# Substitutions in a minibinder against a PRTase associated wHTH domain-containing protein

The target was a PRTase associated wHTH domain-containing protein.

Target sequence: MACVNPDGTLTPSALTVLKAVQQAPQKAEVLAESVGLPLFRVRSSLRELREAGLLSETDGMYAITPQGEEALKKQS

Starting binder: GFILTRETFREGVAGLHRSHRKILNGEPGSEDALLDIKAAFAAFRDNGIALPSFVNVETLTMRQLIRHRREIDRFYRRLLRMLQ

In silico complex, binder last:
Amino acid sequence: MACVNPDGTLTPSALTVLKAVQQAPQKAEVLAESVGLPLFRVRSSLRELREAGLLSETDGMYAITPQGEEALKKQS
Amino acid sequence: GFILTRETFREGVAGLHRSHRKILNGEPGSEDALLDIKAAFAAFRDNGIALPSFVNVETLTMRQLIRHRREIDRFYRRLLRMLQ
């Protein structure tokens, strides 16, 4: 599952997850419930977004990075 | 639970296989792979799919996933047939 389209934009799924983390730093389980996606899908999206530098993770808590904020701004 | 679409179901099936192989091979990230497998099993259960009898999502361990690899492989193949 790719978080980034060939043109460099975020996929709809990745955007949904990133926007949810922007609203409130949170654990994967809570994010899945709030966005209405299966936990395995949200965990996959969070992993890809973190590897892309758009999120950070500490002890299961995910938070948006400045790069993530900028990515959301550019695609709005 | 969340209802799986065909697309998210396919994604879950592929993810289950990939994570199981990672655990069997002792690759880095096996602890995350276990959590991913538990998340996939929970989603399948919540969508009415019968899980292998040894699986209790809350207590599932890496040792069980290794010990019961043939049952997991059969389950995976069953899921693939559901996609066809």

All structures and outcomes here were computed, with a prediction rather than an assay deciding each verdict.

## Round 1: A43V

A43V made the binder's predicted binding far worse. Binder A43, in helix 2, had rested against target F40, and the valine variant could not be placed reliably. A branched side chain may have been too bulky so close to the aromatic ring. The starting design remained the baseline.

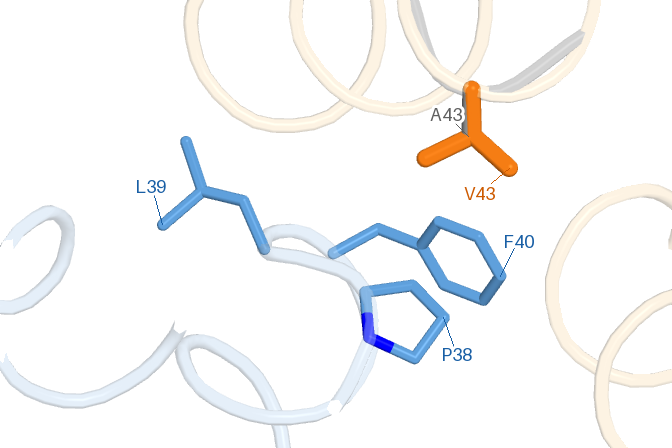
A43V laid onto the earlier pose, with the old side chain gray, the new one orange and target P38, L39 and F40 blue. Dashes in these pictures mark polar contacts in a single prediction; the discussion ignores those that don't recur across predictions.

## Round 2: L4E/L35K/D36N/A39K

According to the model, L4E/L35K/D36N/A39K likely diminished binding greatly. Binder L4 had touched target P38 and F40, binder L35 target R43, and binder A39 target L39 and F40. All became charged, while binder D36 lost the charge that paired it with target R43 and R47. No dependable complex emerged, and any of these changes could have been responsible.

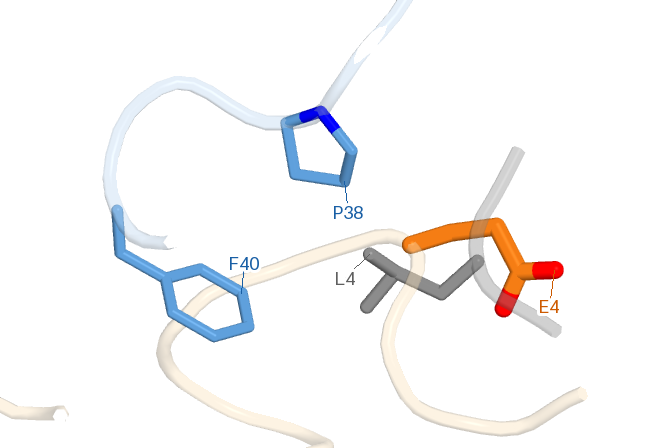
L4E beside target P38 and F40.

## Round 3: A43I

For A43I, the predicted binding verdict was strongly unfavorable. Isoleucine replaced the binder's small methyl group against target F40, and the binding geometry became uncertain. As with valine, added hydrophobic surface apparently could not compensate for a lack of room.

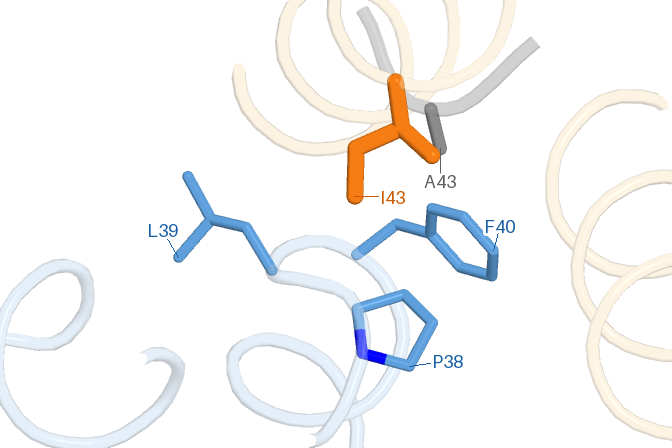
A43I beside target P38, L39 and F40.

## Round 4: F2A/E11I/D36A/A40V

Mutant F2A/E11I/D36A/A40V showed sharply diminished binding in the prediction. Binder F2 had covered the target loop of G36, L37 and P38, while binder E11 had met target F40 and binder A40 had grazed it. Removing the salt bridges of binder D36 was a plausible cost, but the variant had no trustworthy pose and the effects could not be separated.

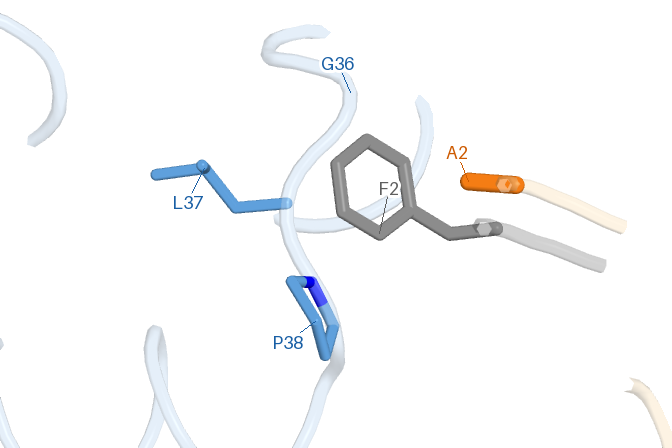
F2A laid onto the earlier pose, with target G36, L37 and P38.

## Round 5: F2Y/E11N/D32A/A43L

Relative to the baseline, F2Y/E11N/D32A/A43L greatly weakened the modelled association. Binder D32 had held target R43 through a salt bridge and a backbone hydrogen bond. Its charge was removed, the binder's ring on the target loop gained a hydroxyl, and binder positions 11 and 43 changed beside target F40. The resulting placement was too uncertain to single out a cause.

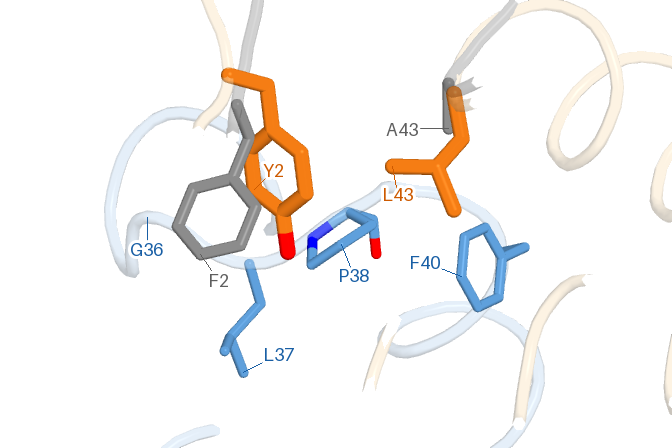
F2Y and A43L laid onto the earlier pose, with target G36, L37, P38 and F40.

## Round 6: D36N

When binding was computed for D36N, the result was a large loss against the baseline. Binder D36, in helix 2, had formed salt bridges with target R43 and R47, whereas the variant had no settled pose. Asparagine has nearly the shape of aspartate but is neutral, which suggested that the negative charge mattered.

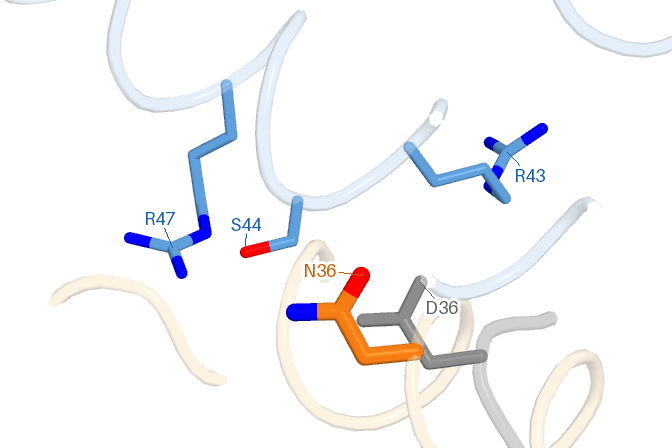
D36N beside target R43, S44 and R47.

## Round 7: E11D/A43L

E11D/A43L was predicted to make the binder bind worse. Both original side chains had touched target F40, and the variant could not be positioned with confidence. Aspartate kept the charge but shortened the reach, while leucine added bulk where valine and isoleucine had fared poorly. Either could have contributed.

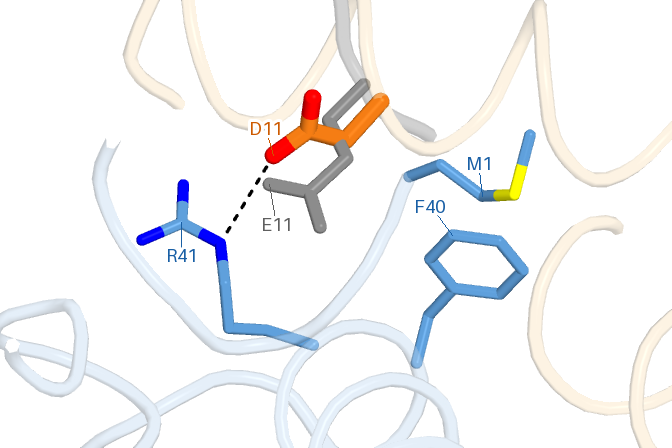
E11D beside target M1, F40 and R41.

## Round 8: F2V

From what the model said, F2V likely enhanced binding. Valine at this binder loop position lay against target G36, L37 and P38, just as phenylalanine had, so the contacts alone did not explain the gain. A compact hydrophobic group may have fitted that stretch more easily. The F2V variant became the baseline.

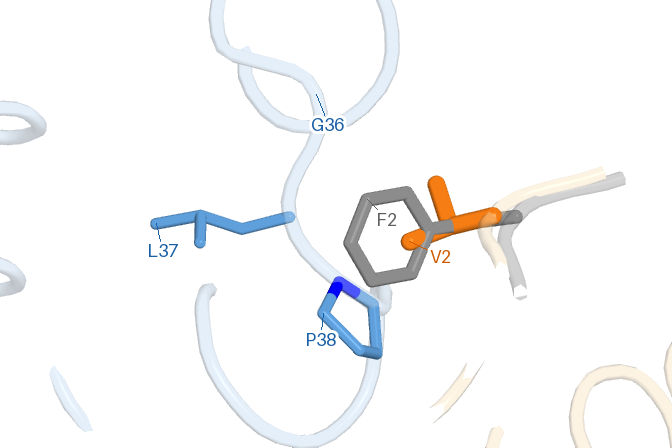
F2V beside target G36, L37 and P38.

## Round 9: L35F/A39L

Looking at L35F/A39L, the computed verdict on binding was very unfavorable. In helix 2, binder L35 had leaned on target R43, and binder A39 on target L39 and F40. Enlarging both left no reliable arrangement, perhaps because the helix could no longer approach the target closely.

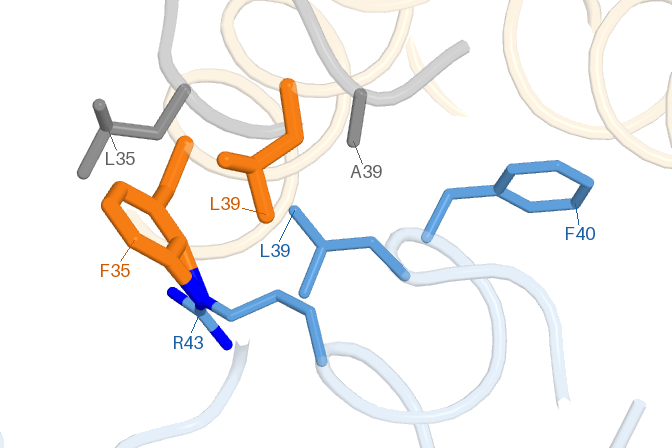
A39L and L35F beside target L39, F40 and R43.

## Round 10: E11V

In mutant E11V, expected binding was greatly diminished. In the F2V baseline, binder E11 in helix 1 touched target F40 and R41 and formed a salt bridge with the arginine. Valine offered neither the charge nor the reach, a likely reason why no convincing complex was predicted.

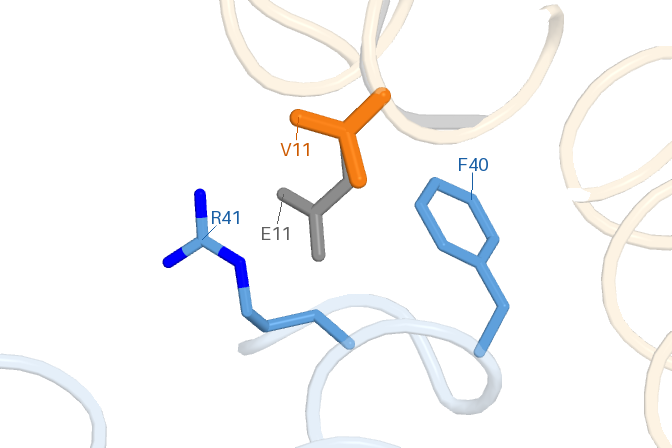
E11V laid onto the earlier pose, with target F40 and R41.

## Round 11: T8F

Compared with the baseline, T8F severely weakened the predicted association. Binder T8, in helix 1, had sat against target P38. With phenylalanine there the pose was unresolved, suggesting that the large ring did not fit where the small threonine had.

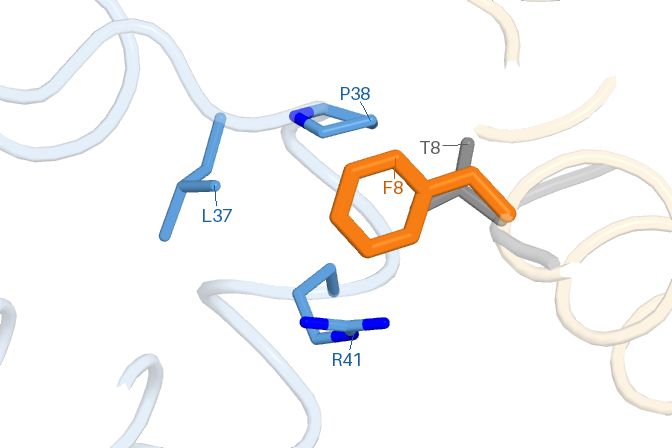
T8F laid onto the earlier pose, with target L37, P38 and R41.

## Round 12: T8Q/G12A/L51I/F75Y

Binding was modelled for T8Q/G12A/L51I/F75Y, and the result was a large loss. Binder Q8 only brushed target P38, F40 and R41, where threonine had packed against P38. Binder A12 made fuller contact with target F40 than glycine had, and binder positions 51 and 75 had no consistent target contact before or after. An added contact thus did not guarantee a better design, and the source of the loss remained unclear.

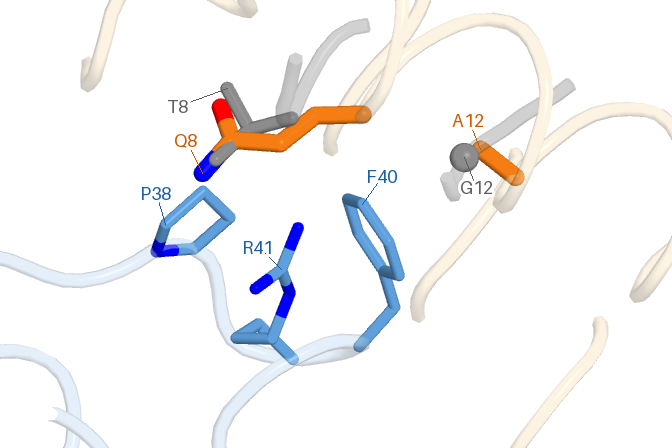
T8Q and G12A beside target P38, F40 and R41.

## Round 13: H20F/A40I

H20F/A40I made the binder's predicted binding better. Binder A40, in helix 2, had scarcely reached target F40, whereas isoleucine packed against it. Binder position 20, in helix 1, made no lasting target contact with either side chain. Better burial of the target's ring was the likelier explanation, although neither substitution was tested alone. Both joined F2V in the baseline.

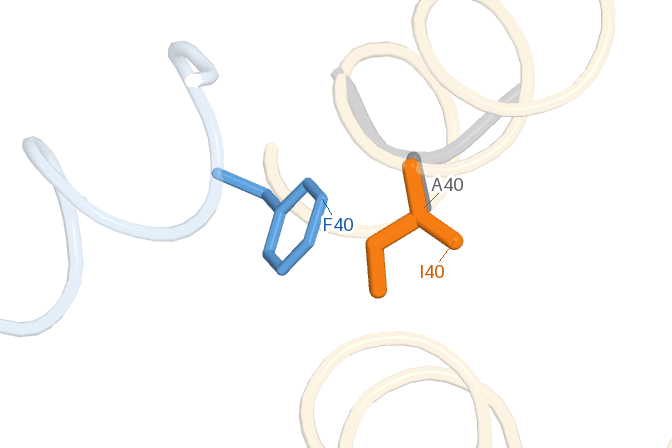
A40I beside target F40.

## Round 14: L4G/D32E/L35V/D36S

By the model's account, L4G/D32E/L35V/D36S likely diminished binding by a wide margin. Glycine removed the binder side chain lying on target P38 and F40, and serine removed the acid that paired with target R43 and R47. Binder positions 32 and 35 also changed beside target R43. The variant had no credible placement, consistent with the earlier cost of neutralizing binder D36.

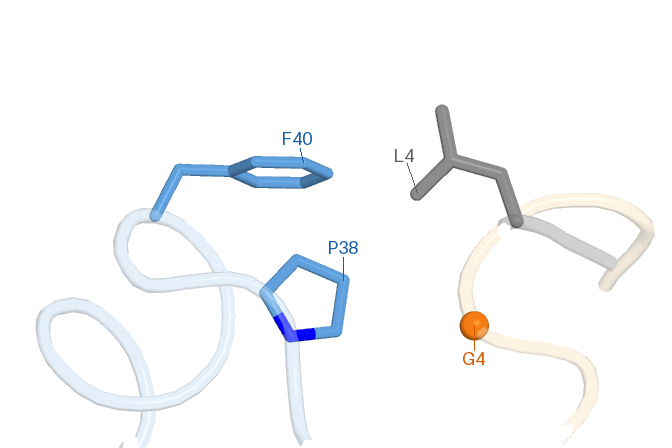
L4G beside target P38 and F40.

## Round 15: L4V

For L4V, the predicted binding verdict was unfavorable. Leucine had reached from the binder's loop to target P38 and F40, but the shorter valine made no stable contact, and binder V2 lost touch with target G36. Binder T8 gained packing against target F40 and a hydrogen bond to target R41, apparently too little to replace the reach of leucine.

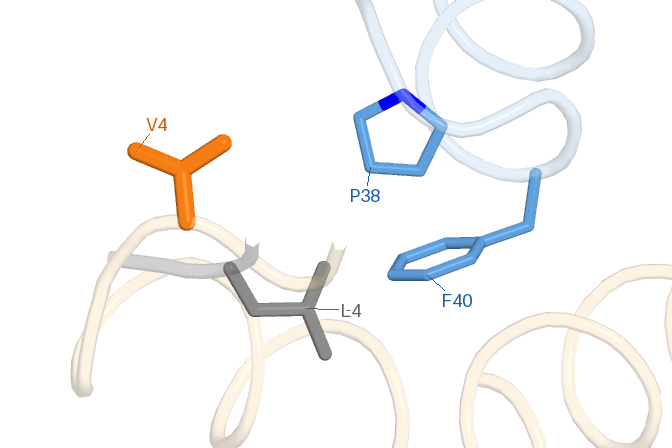
L4V beside target P38 and F40.

## Round 16: V2F/L4Y/T8V/D32W

Mutant V2F/L4Y/T8V/D32W had much diminished binding in the model. Aromatic rings replaced binder V2 and L4, which had lain along the target loop and target F40. Binder T8 lost its hydroxyl beside target R41, and binder D32 lost the charge that paired with target R43. No reliable pose remained, possibly through both crowding and lost charge, though only phenylalanine at binder position 2 had been compared in isolation.

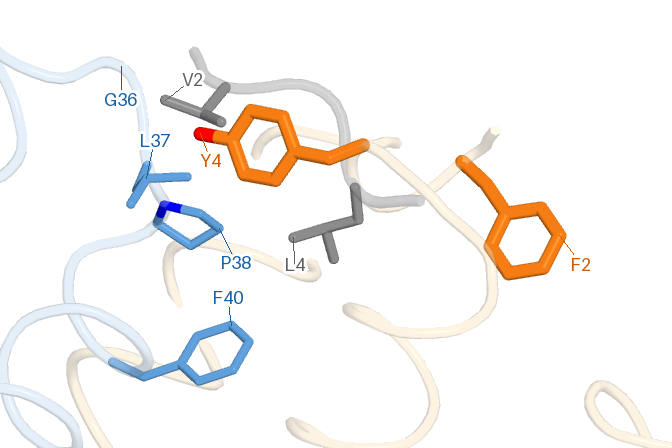
V2F and L4Y laid onto the earlier pose, with target G36, L37, P38 and F40.

## Round 17: I3P/G15L/D36E/M62A

Relative to the baseline, I3P/G15L/D36E/M62A strengthened the predicted association. Binder L15, in helix 1, reached target F40, where glycine had made no steady contact. Binder E36 kept the salt bridge to target R47 and packed against it, but no longer paired with target R43. Binder D32 also gave up its bonds to target R43, instead touching target R47 and forming a salt bridge with target R50.

Binder K22 ended up near the like charge of target R47, a possible cost, while binder positions 3 and 62 stayed without regular target contact. Extra cover for the target's ring and the rearranged charge pairs were both plausible contributors, but neither was isolated. All four substitutions entered the baseline.

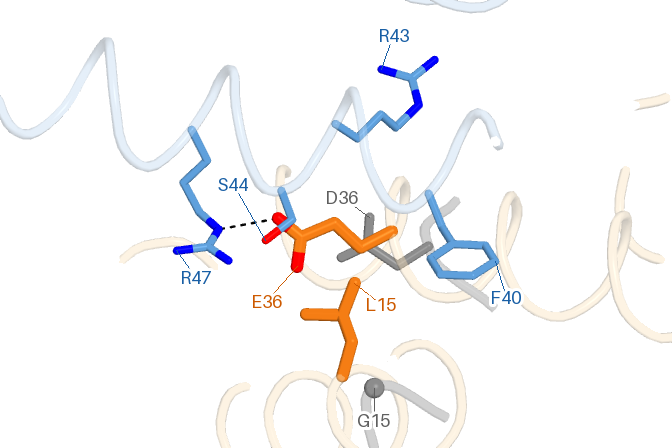
D36E and G15L beside target F40, R43, S44 and R47.

## Round 18: E11R/I40L

When binding was computed for E11R/I40L, the result was a heavy loss against the baseline. Binder E11 had touched target M1 and formed a salt bridge with target R41, and binder I40 had rested on target F40. The variant's pose was uncertain. Reversing the charge probably introduced repulsion, although the different shape of leucine could also have mattered.

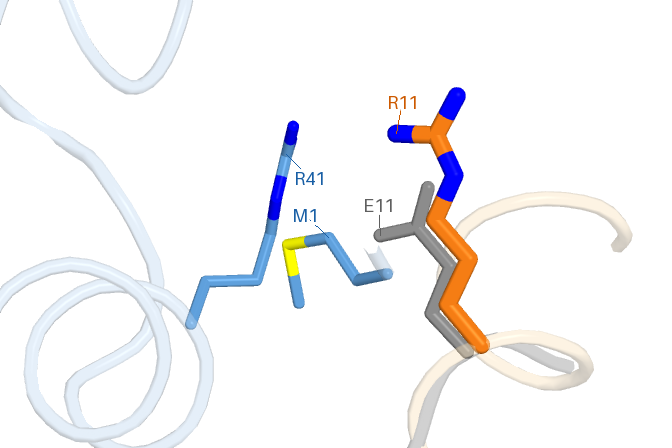
E11R laid onto the earlier pose, with target M1 and R41.

## Round 19: E36I

E36I was predicted to make the binder bind far worse. Binder E36 had offered target R47 both packing and a salt bridge. Isoleucine could at most supply the packing, and no well-defined complex resulted. Together with D36N, this pointed to a need for an acid at this position.

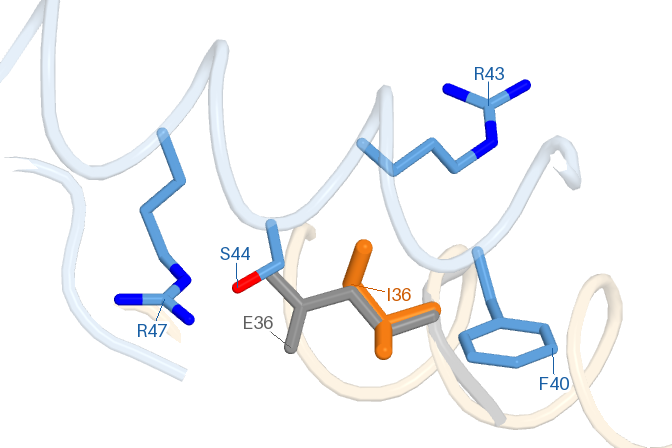
E36I laid onto the earlier pose, with target F40, R43, S44 and R47.

## The resulting design: F2V/I3P/G15L/H20F/D36E/A40I/M62A

The round 17 variant was the best overall. It ranked far above the starting design in predicted binding, and its interface was modelled with confidence.

Final binder: GVPLTRETFREGVALLHRSFRKILNGEPGSEDALLEIKAIFAAFRDNGIALPSFVNVETLTARQLIRHRREIDRFYRRLLRMLQ

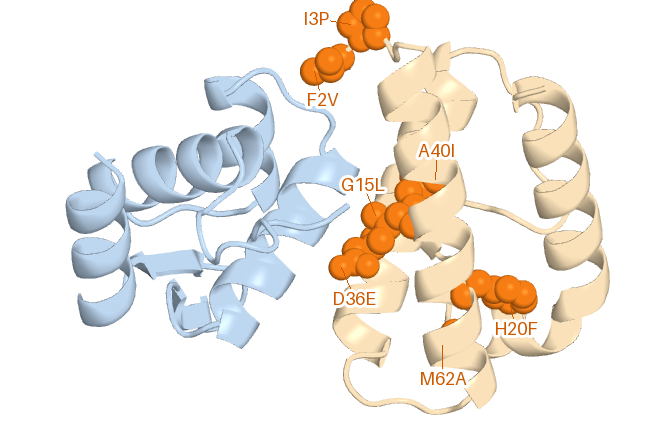
The whole final complex, with the target pale blue, the binder pale orange and the side chains that differ from the start as orange spheres.

## What this target wants from a binder

The predictions favored a hydrophobic surround for target F40, built from binder L4, L15, A39, I40 and A43. The preferred size depended on the site. Binder position 4 favored the reach of leucine over valine, whereas position 43 favored alanine over valine or isoleucine. Binder L15 and I40 added cover in improved variants, though always alongside other substitutions, and binder A39 was replaced only in combinations that fared poorly. Against target L37 and P38, valine was preferred to phenylalanine at binder position 2.

The predictions also favored acids facing the target's arginines: binder E11 at target R41, binder E36 at target R47 and binder D32 at target R50, with binder L35 lying against target R43. The evidence was clearest at binder position 36, where both aspartate and glutamate appeared in leading designs and neutral replacements were costly.

The changes to avoid, on these predictions, were removing the negative charge at binder position 11 or 36, shortening binder L4, enlarging binder A43 and placing a bulky ring at binder position 8.